# Side-chain replacements in a minibinder against MraZ

A tryptophan projects from a β-strand near the N-terminus of MraZ, a bacterial transcriptional regulator, offering a broad aromatic face to an approaching protein. A 79-residue minibinder was modelled against this region. All structures and verdicts here came from computation, and no affinity was measured.

Target sequence: MDNPPLLWITVRSGPQIEKGRVAIPSKFRSKISGGAIITRGLDKCLFVFTKTDWEKLAGKLIELPLAQANSRAFVRLMLSGASDVKLDVQGRILVPDYLRKYAGVKKAVKVIGVYNRMEVWDEKNWEAYKSKTESASDEIAEKMADLGI

Starting binder: HLSPREIVRRIAEQAADRARPIVVAHDAANGKAGEDIEFDVQLAFYPSPDDPNIVLVHARIFRANGNQIGEFDIEYDKQ

Structure prediction before any mutation:
Amino acid sequence: MDNPPLLWITVRSGPQIEKGRVAIPSKFRSKISGGAIITRGLDKCLFVFTKTDWEKLAGKLIELPLAQANSRAFVRLMLSGASDVKLDVQGRILVPDYLRKYAGVKKAVKVIGVYNRMEVWDEKNWEAYKSKTESASDEIAEKMADLGI
Amino acid sequence: HLSPREIVRRIAEQAADRARPIVVAHDAANGKAGEDIEFDVQLAFYPSPDDPNIVLVHARIFRANGNQIGEFDIEYDKQ
Repeated sequence: MDNPPLLWITVRSGPQIEKGRVAIPSKFRSKISGGAIITRGLDKCLFVFTKTDWEKLAGKLIELPLAQANSRAFVRLMLSGASDVKLDVQGRILVPDYLRKYAGVKKAVKVIGVYNRMEVWDEKNWEAYKSKTESASDEIAEKMADLGI
Repeated sequence: HLSPREIVRRIAEQAADRARPIVVAHDAANGKAGEDIEFDVQLAFYPSPDDPNIVLVHARIFRANGNQIGEFDIEYDKQ
């Protein structure tokens, strides 16, 4: 009897942003067929959630007891940056200009689908990414993990 | 010490690097050489039964239309 995996992820490699649109991994498309929310993500990436998961997360983020001022500022930026998106017939979503600027995405991207969210990264930023233990992202990531997200 | 998020990212990069020549060879065999290198890699993570510092990863390669064109395994040492 095979054990289930600890984690499934899907990484789309090679997509280009054209006219602000980015292709979504096929396994995540059914999850967002009813619409999705894209916003500012940790570490200068973008997060994409289902509408249902976003509503649950946003409520929890507002109430998190965050010690660092930078962490509280980032939560406000994440909440205020949220935009409704939906798949087009080609399986792509429109990434608003202000979010493309935030994440520094130019042409080449990496799209990572994890259980309850996707992340969209500029490919060069993705390759250069390193975790920083003292950043606001680390505090928020720890609190989100504590909440099961 | 690497965070779980950073470990996942490094494994995903390694998997994409290994998948790319498979995709290129597949495209060349089907008359598509030089067109595009878009592909999805689905990664399934398992604990190693023999070593807690090892993560076992099964990778499957898909084209954008969902067709699987390859697969392989990775053993990642967290140390």

At the start, the binder's first strand lay along target Pro4, Leu7, Trp8, Thr10 and Arg12, while its first helix reached target Ile9, Asp43, Glu119, Trp126 and Tyr129. Each mutant was made from the incumbent, the best design so far, and compared with it. All replacements were in the binder.

## Asp40Lys

Asp40, on the first strand, rested against target Thr10 and Pro25 and formed a salt bridge with target Arg12. Reversing its charge was computed to be neutral, and the incumbent stayed.

In a shifted pose, Lys40 leaned on target Trp8. Binder Arg5 lost its salt bridges, but new hydrogen bonds reached target Ser26 and Arg29, so gains and losses may have cancelled.

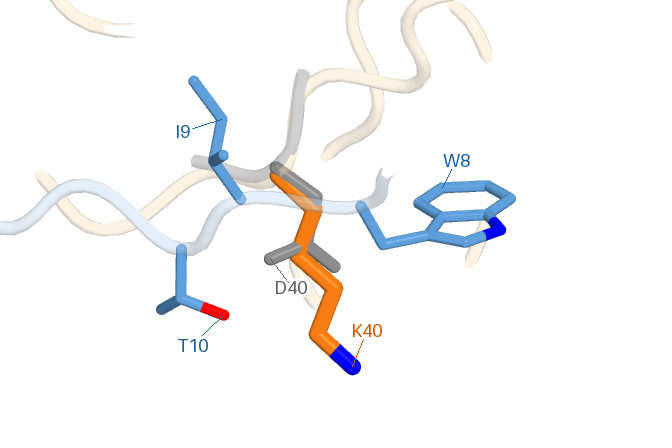
Asp40Lys near target Trp8, Ile9 and Thr10, with the old binder laid onto the new pose, the old side chain gray, the new one orange and target residues blue. In every panel, a dashed line is a polar contact in that particular model; some don't hold up in repeat predictions, and the text doesn't count them.

## Ile37Thr

Ile37, early in the first strand, only grazed target Ser13. The threonine mutant was expected to be a weaker binder and was dropped.

It could not be placed reliably on the target. So faint an original contact does not explain the loss.

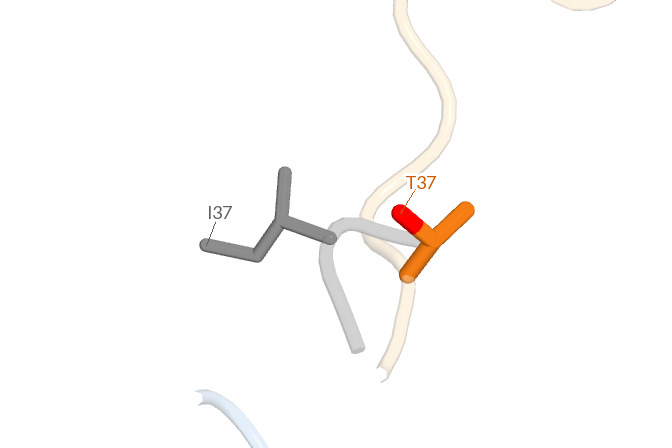
Ile37Thr laid onto the earlier pose, with no target residue near enough to draw.

## Glu38Ile/Phe39Gly/Val41Phe/Gln42Leu

In the first strand, Glu38 brushed target Arg12 and Ser13, Phe39 target Val11 and Arg12, and Val41 target Ile9, while Gln42 lay against target Trp8. Replacing all four was predicted to destabilize the complex, and none was kept.

No dependable pose emerged. Glycine often weakens a β-strand, but its effect could not be separated from the others.

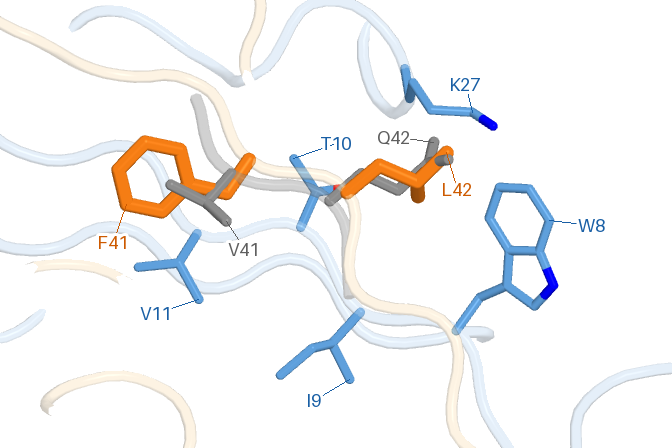
Val41Phe and Gln42Leu laid onto the earlier pose, near target Trp8, Ile9, Thr10, Val11 and Lys27.

## Val41Leu

Val41, in the middle of that strand, scarcely reached target Ile9. With leucine, one carbon larger, the design was expected to be a much stronger binder and became the incumbent.

The pose shifted, and Leu41 both packed against target Ile9 and hydrogen-bonded to it backbone to backbone. Binder Ala16 met target Val11, although binder Arg5 lost its salt bridge to target Asp43. Since backbone pairing needs no particular side chain, the gain probably reflected better seating of the whole strand.

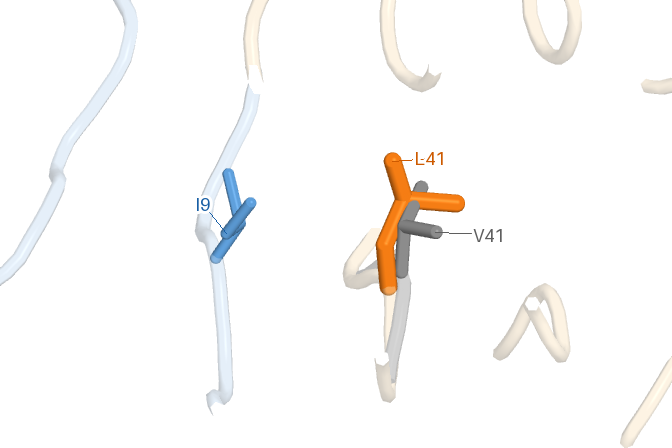
Val41Leu beside target Ile9, with the old binder laid onto the new pose.

## Phe62His

From the second strand, Phe62 lay against target Trp8. Histidine made the design less likely to bind, by the model, and was not retained.

His62 still touched the tryptophan, and binder Arg5 gained contact with target Ile149. The smaller, more polar ring was presumably a poorer partner for the indole.

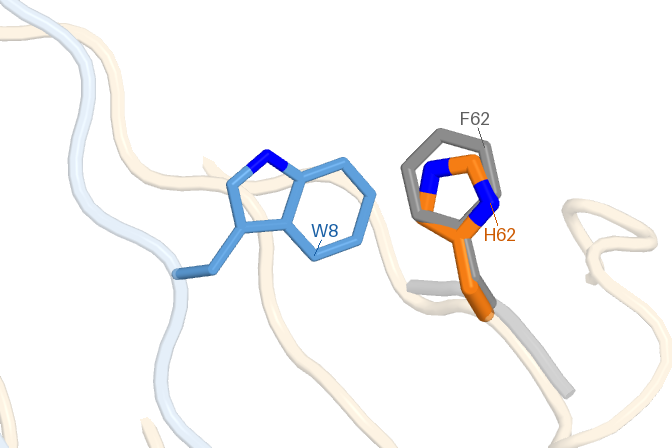
Phe62His beside target Trp8.

## Phe39Leu

In the incumbent, Phe39 paired its backbone with target Val11 and covered that side chain. Leucine was computed to be strongly unfavorable, so phenylalanine remained.

The mutant had no trustworthy pose. Hydrophobicity alone was apparently insufficient, and a broad ring may help seat this part of the strand.

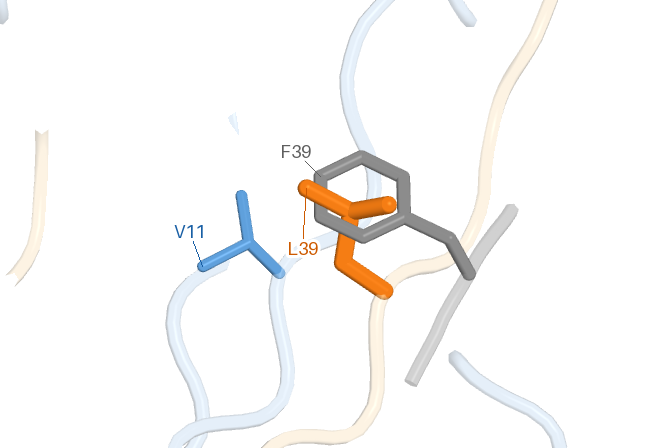
Phe39Leu beside target Val11.

## Gln42Arg

Gln42 lay across target Leu6 and Trp8. Arginine at this strand position was predicted to destabilize the complex severely and was rejected.

Its placement was too uncertain to give contacts. A longer, charged side chain may have been hard to accommodate against these largely nonpolar neighbors.

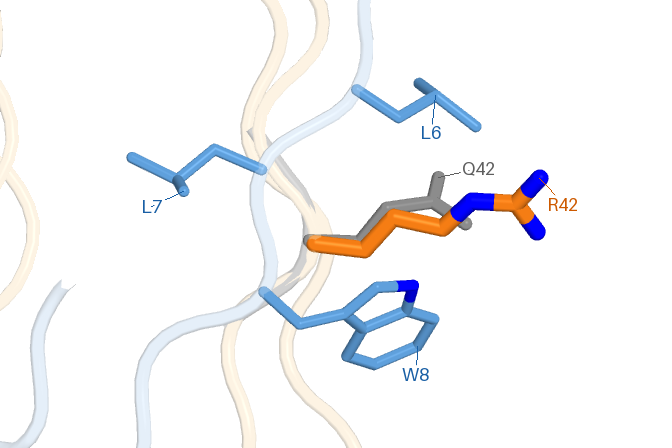
Gln42Arg laid onto the earlier pose, near target Leu6, Leu7 and Trp8.

## Lys32Asn/Asp40Lys/Leu41Val/Tyr76Phe

Lys32, in a loop, and Tyr76, on the third strand, had no lasting target contact. Asp40 touched target Trp8, hydrogen-bonded to target Thr10 and formed a salt bridge with target Lys27, while Leu41 held target Ile9. The combination was expected to be a weaker binder, leaving the incumbent in place.

The pose moved. Lys40 kept the tryptophan and threonine contacts but lacked the salt bridge, and Val41 kept its backbone pairing. Binder Arg20 gained a salt bridge to target Glu123, while binder Ala12, Ala16 and Phe39 lost packing against the target strand. Those losses may have mattered, but no single replacement could be blamed.

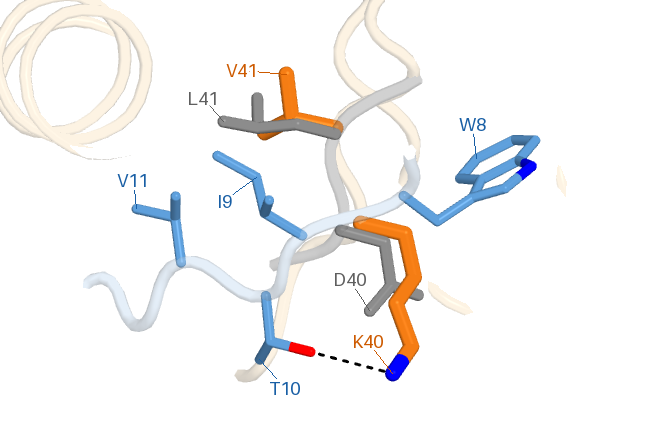
Leu41Val and Asp40Lys near target Trp8, Ile9, Thr10 and Val11, with the old binder laid onto the new pose.

## Arg10Val/Asp17Asn/Asp36Tyr/Phe62Leu

Helix residues Arg10 and Asp17 and loop residue Asp36 formed salt bridges with target Asp138, Lys130 and Arg12, respectively, and Phe62 met target Trp8. By the model, this mutant was far less likely to bind, and it was discarded.

In an altered pose, Tyr36 rested on target Lys27, and the other new residues made no consistent contact. Losing complementary charges and aromatic packing together was the likely cost.

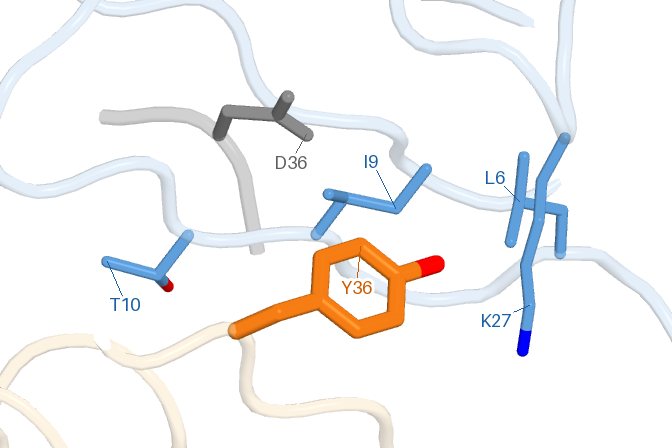
Asp36Tyr with target Leu6, Ile9, Thr10 and Lys27, the old binder laid onto the new pose.

## Arg5Glu

Near the start of the helix, Arg5 touched target Tyr115 and Gly148 and hydrogen-bonded to the glycine's backbone. Glutamate was computed to be unfavorable and was not adopted.

Glu5 found no stable partner. It is shorter than arginine and cannot donate a side-chain hydrogen bond to a carbonyl, which probably cost the hold on the target's C-terminus.

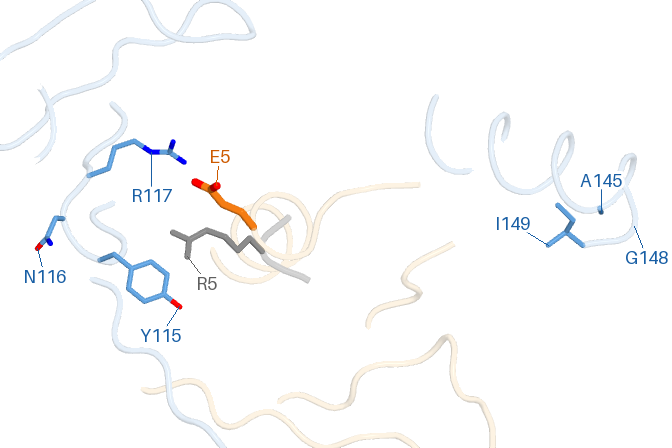
Arg5Glu near target Tyr115, Arg117, Ala145, Gly148 and Ile149.

## Arg10Thr

Arg10 extended from the helix to pair with target Asp138. A much weaker binder was expected with threonine, so arginine stayed.

Thr10 made no persistent target contact. The salt bridge may have been important in this particular incumbent, and β-branched threonine also tends to suit helices poorly.

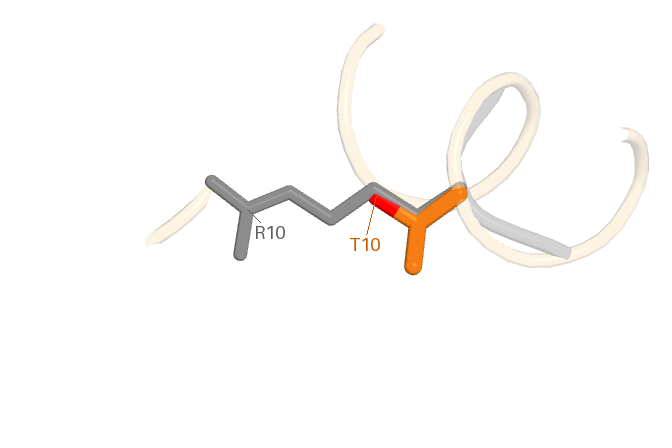
Arg10Thr, with the old binder laid onto the new pose and no target residue near enough to draw.

## Glu13Lys

Glu13, on the helix, rested against target Trp126, close to the similarly charged target Glu119. Lysine left the design far less likely to bind, by the model, and was set aside.

No reliable pose was found. Removing the repulsion between acids was evidently not enough; a positive charge may have fitted badly among the nearby aromatic rings and target Lys130.

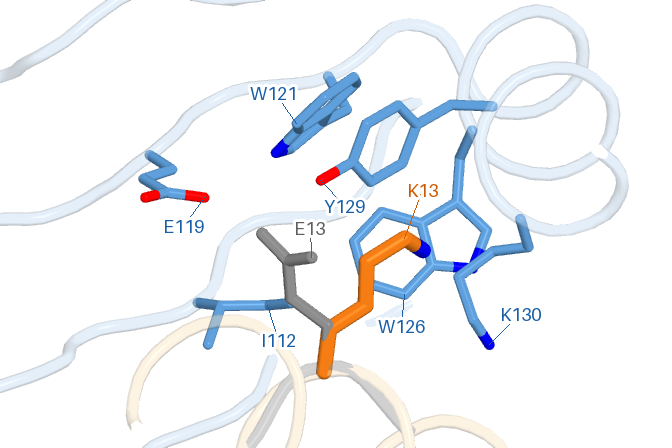
Glu13Lys laid onto the earlier pose, among target Ile112, Glu119, Trp121, Trp126, Tyr129 and Lys130.

## Glu13Phe

The same glutamate, against target Trp126 and near target Glu119, was changed to phenylalanine. This replacement was predicted to stabilize the complex, and the mutant became the incumbent.

Phe13 nestled among target Ile112, Trp121, Trp126 and Tyr129. Binder Arg9 gained a hydrogen bond to target Tyr129, and binder Asp17 gained a salt bridge to target Lys110 and a hydrogen bond to target Trp126. This largely aromatic pocket seemed to prefer a neutral ring to either charge.

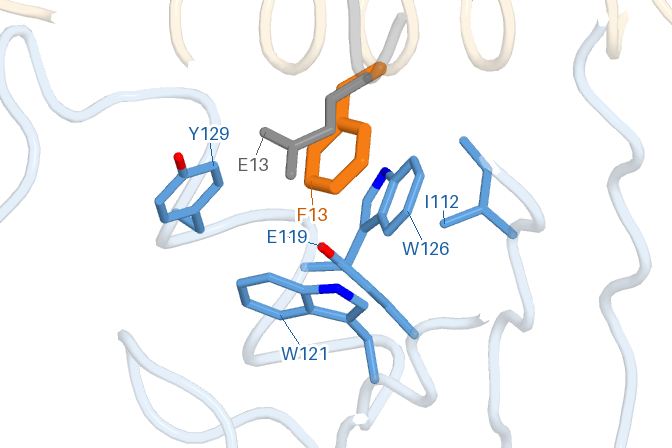
Glu13Phe among target Ile112, Glu119, Trp121, Trp126 and Tyr129.

## Asn30Ser/Glu38Thr/Asp40His/Ala44Asp

Asn30, late in the helix, had no regular target partner. On the strand, Glu38 formed a salt bridge with target Arg12 and hydrogen bonds with target Ser26, Asp40 engaged target Thr10 and Lys27, and Ala44 touched target Pro4. Together the replacements were computed to be highly unfavorable, and the incumbent stood.

The mutant could not be positioned with confidence. Removing the acids that faced basic target residues was a plausible cause, as was putting a charge beside the proline.

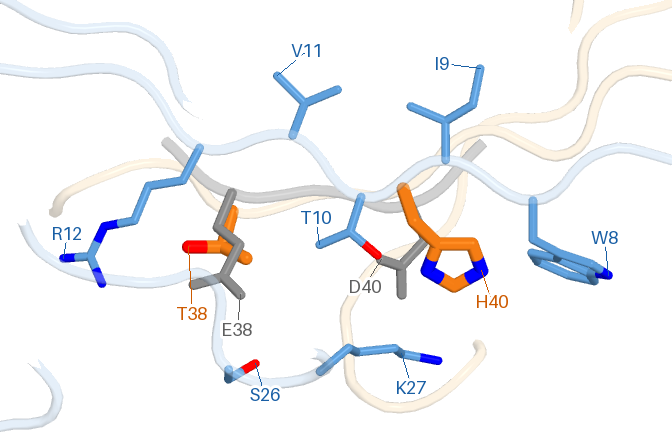
Glu38Thr and Asp40His laid onto the earlier pose, near target Trp8, Thr10, Arg12, Ser26 and Lys27.

## Leu2Ser/Glu35Ser/Phe39Tyr/Leu41Val

In the binder's loops, Leu2 skimmed target Thr133, Glu134 and Asp138, and Glu35 skimmed target Ser13 through Pro15. Phe39 and Leu41 paired with the backbones of target Val11 and Ile9, though the leucine no longer packed there. The mutant was expected to be a stronger binder, and all four replacements were carried forward.

Ser2 hydrogen-bonded to target Asp138, while Ser35 remained peripheral. Tyr39 preserved the phenylalanine's contacts, and Val41 kept the pairing and packed against target Ile9, which binder Leu43 ceased to do. The new hydrogen bond may have helped, but no replacement was isolated. Leucine at position 41 was evidently dispensable in this setting.

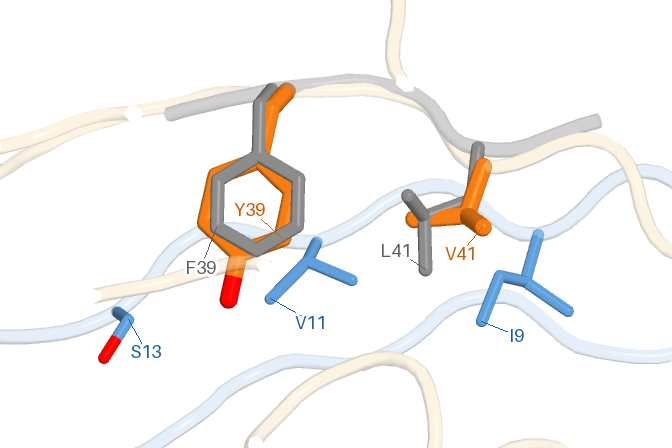
Phe39Tyr and Leu41Val beside target Ile9, Val11 and Ser13.

## Arg10Ala

By this stage, Arg10 lay against target Tyr129 and hydrogen-bonded to it. With alanine the design was about as likely to bind, by the model, and the incumbent was retained.

Ala10 had no firm target contact, and binder Arg5 lost hydrogen bonds to target Tyr115 and Ile149. The contrast with threonine might reflect alanine's suitability for helices, or the changed background, in which binder Ser2 engaged target Asp138.

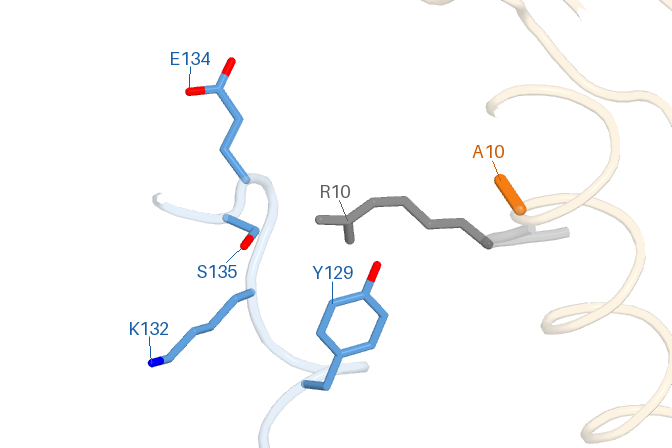
Arg10Ala near target Tyr129, Lys132, Glu134 and Ser135.

## Ala12Ile

Ala12 sat on the helix against target Ile9. The bulkier isoleucine was predicted to leave the complex about as stable and was not taken up.

Ile12 also reached target Leu7 and Val114, but binder Arg5 lost its contacts with target Tyr115 and Ile149. Extra packing in one place may have been offset at the helix's start.

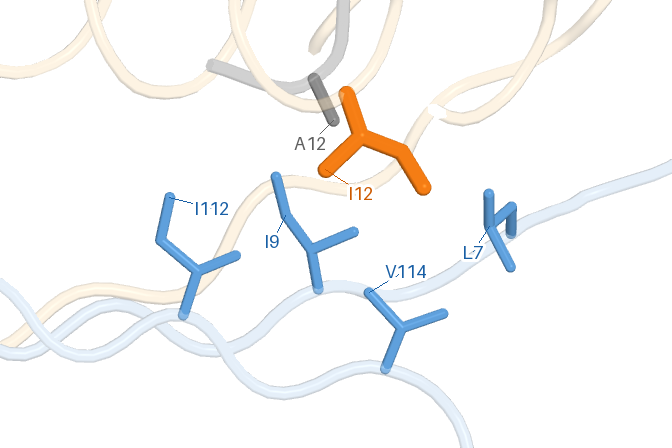
Ala12Ile among target Leu7, Ile9, Ile112 and Val114.

## Phe45Tyr

Late in the first strand, Phe45 made a backbone hydrogen bond with target Pro5 and leaned on target Leu7. Adding a hydroxyl was computed to be unfavorable, and phenylalanine was kept.

Tyr45 retained the backbone bond but lost the leucine contact, and binder Arg9 lost its salt bridge to target Asp43. The more polar ring perhaps settled less well on this nonpolar patch.

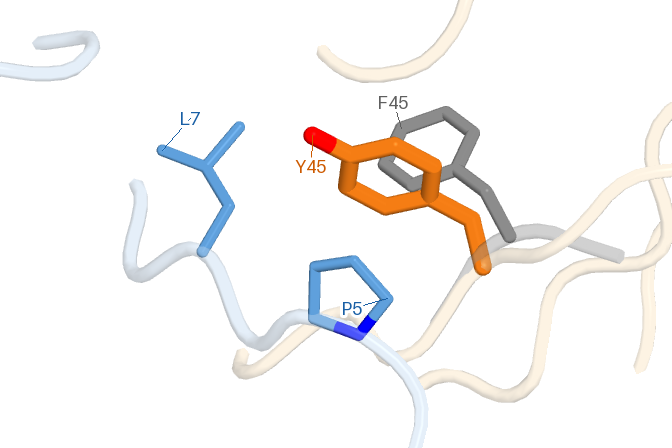
Phe45Tyr beside target Pro5 and Leu7.

## Phe62Ser

Phe62 still reached from the second strand to target Trp8. Serine was predicted to destabilize the complex, so the incumbent was unchanged.

Ser62 hardly met the tryptophan, and the salt bridge from binder Arg9 to target Asp43 disappeared. Together with the histidine result, this suggested that the indole favored a large nonpolar partner.

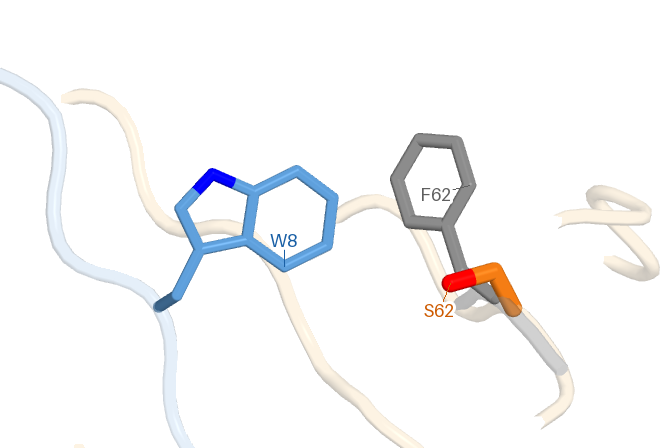
Phe62Ser beside target Trp8.

## Leu2Ser/Glu13Phe/Glu35Ser/Phe39Tyr in the complex

Best design overall: HSSPREIVRRIAFQAADRARPIVVAHDAANGKAGSDIEYDVQLAFYPSPDDPNIVLVHARIFRANGNQIGEFDIEYDKQ

With position 41 back at valine, these four replacements separated the design from the start. It was expected to be a much stronger binder, and its interface was predicted with confidence.

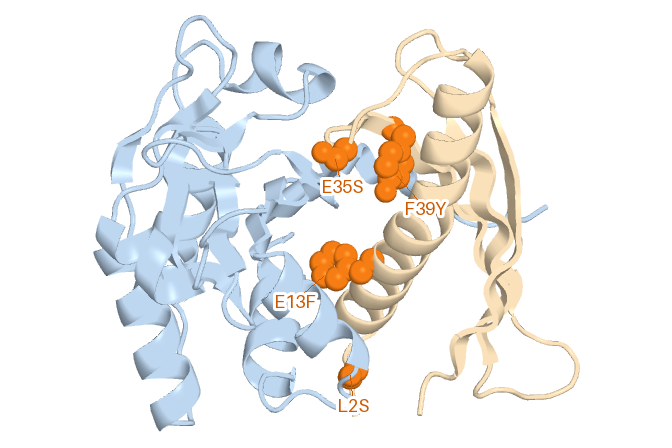
The whole final complex, with the target pale blue, the binder pale orange and side chains that differ from the start as orange spheres.

## What MraZ wants from a binder

The predictions favored a binder strand whose residues 37, 39, 41, 43 and 45 paired with the backbones of target Ser13, Val11, Ile9, Leu7 and Pro5. They preferred an aromatic ring at binder position 39, valine or leucine at 41 depending on context, and phenylalanine at 45, with binder Gln42 and Phe62 against target Trp8. Binder acids at 36, 38 and 40 complemented target Arg12 and Lys27, although their individual value was not established.

On the binder's helix, the predictions favored Phe13 in the pocket of target Ile112, Trp121, Trp126 and Tyr129, and Arg5 reaching the target's C-terminus. Binder Arg9 and Asp17 supplied flanking salt bridges. In the best design, position 10 tolerated alanine and position 12 isoleucine, without predicted gain.

The predictions argued against lysine at binder position 13, arginine at 42, glutamate at 5, threonine at 10 or 37, leucine at 39, tyrosine at 45, and smaller, polar residues at 62.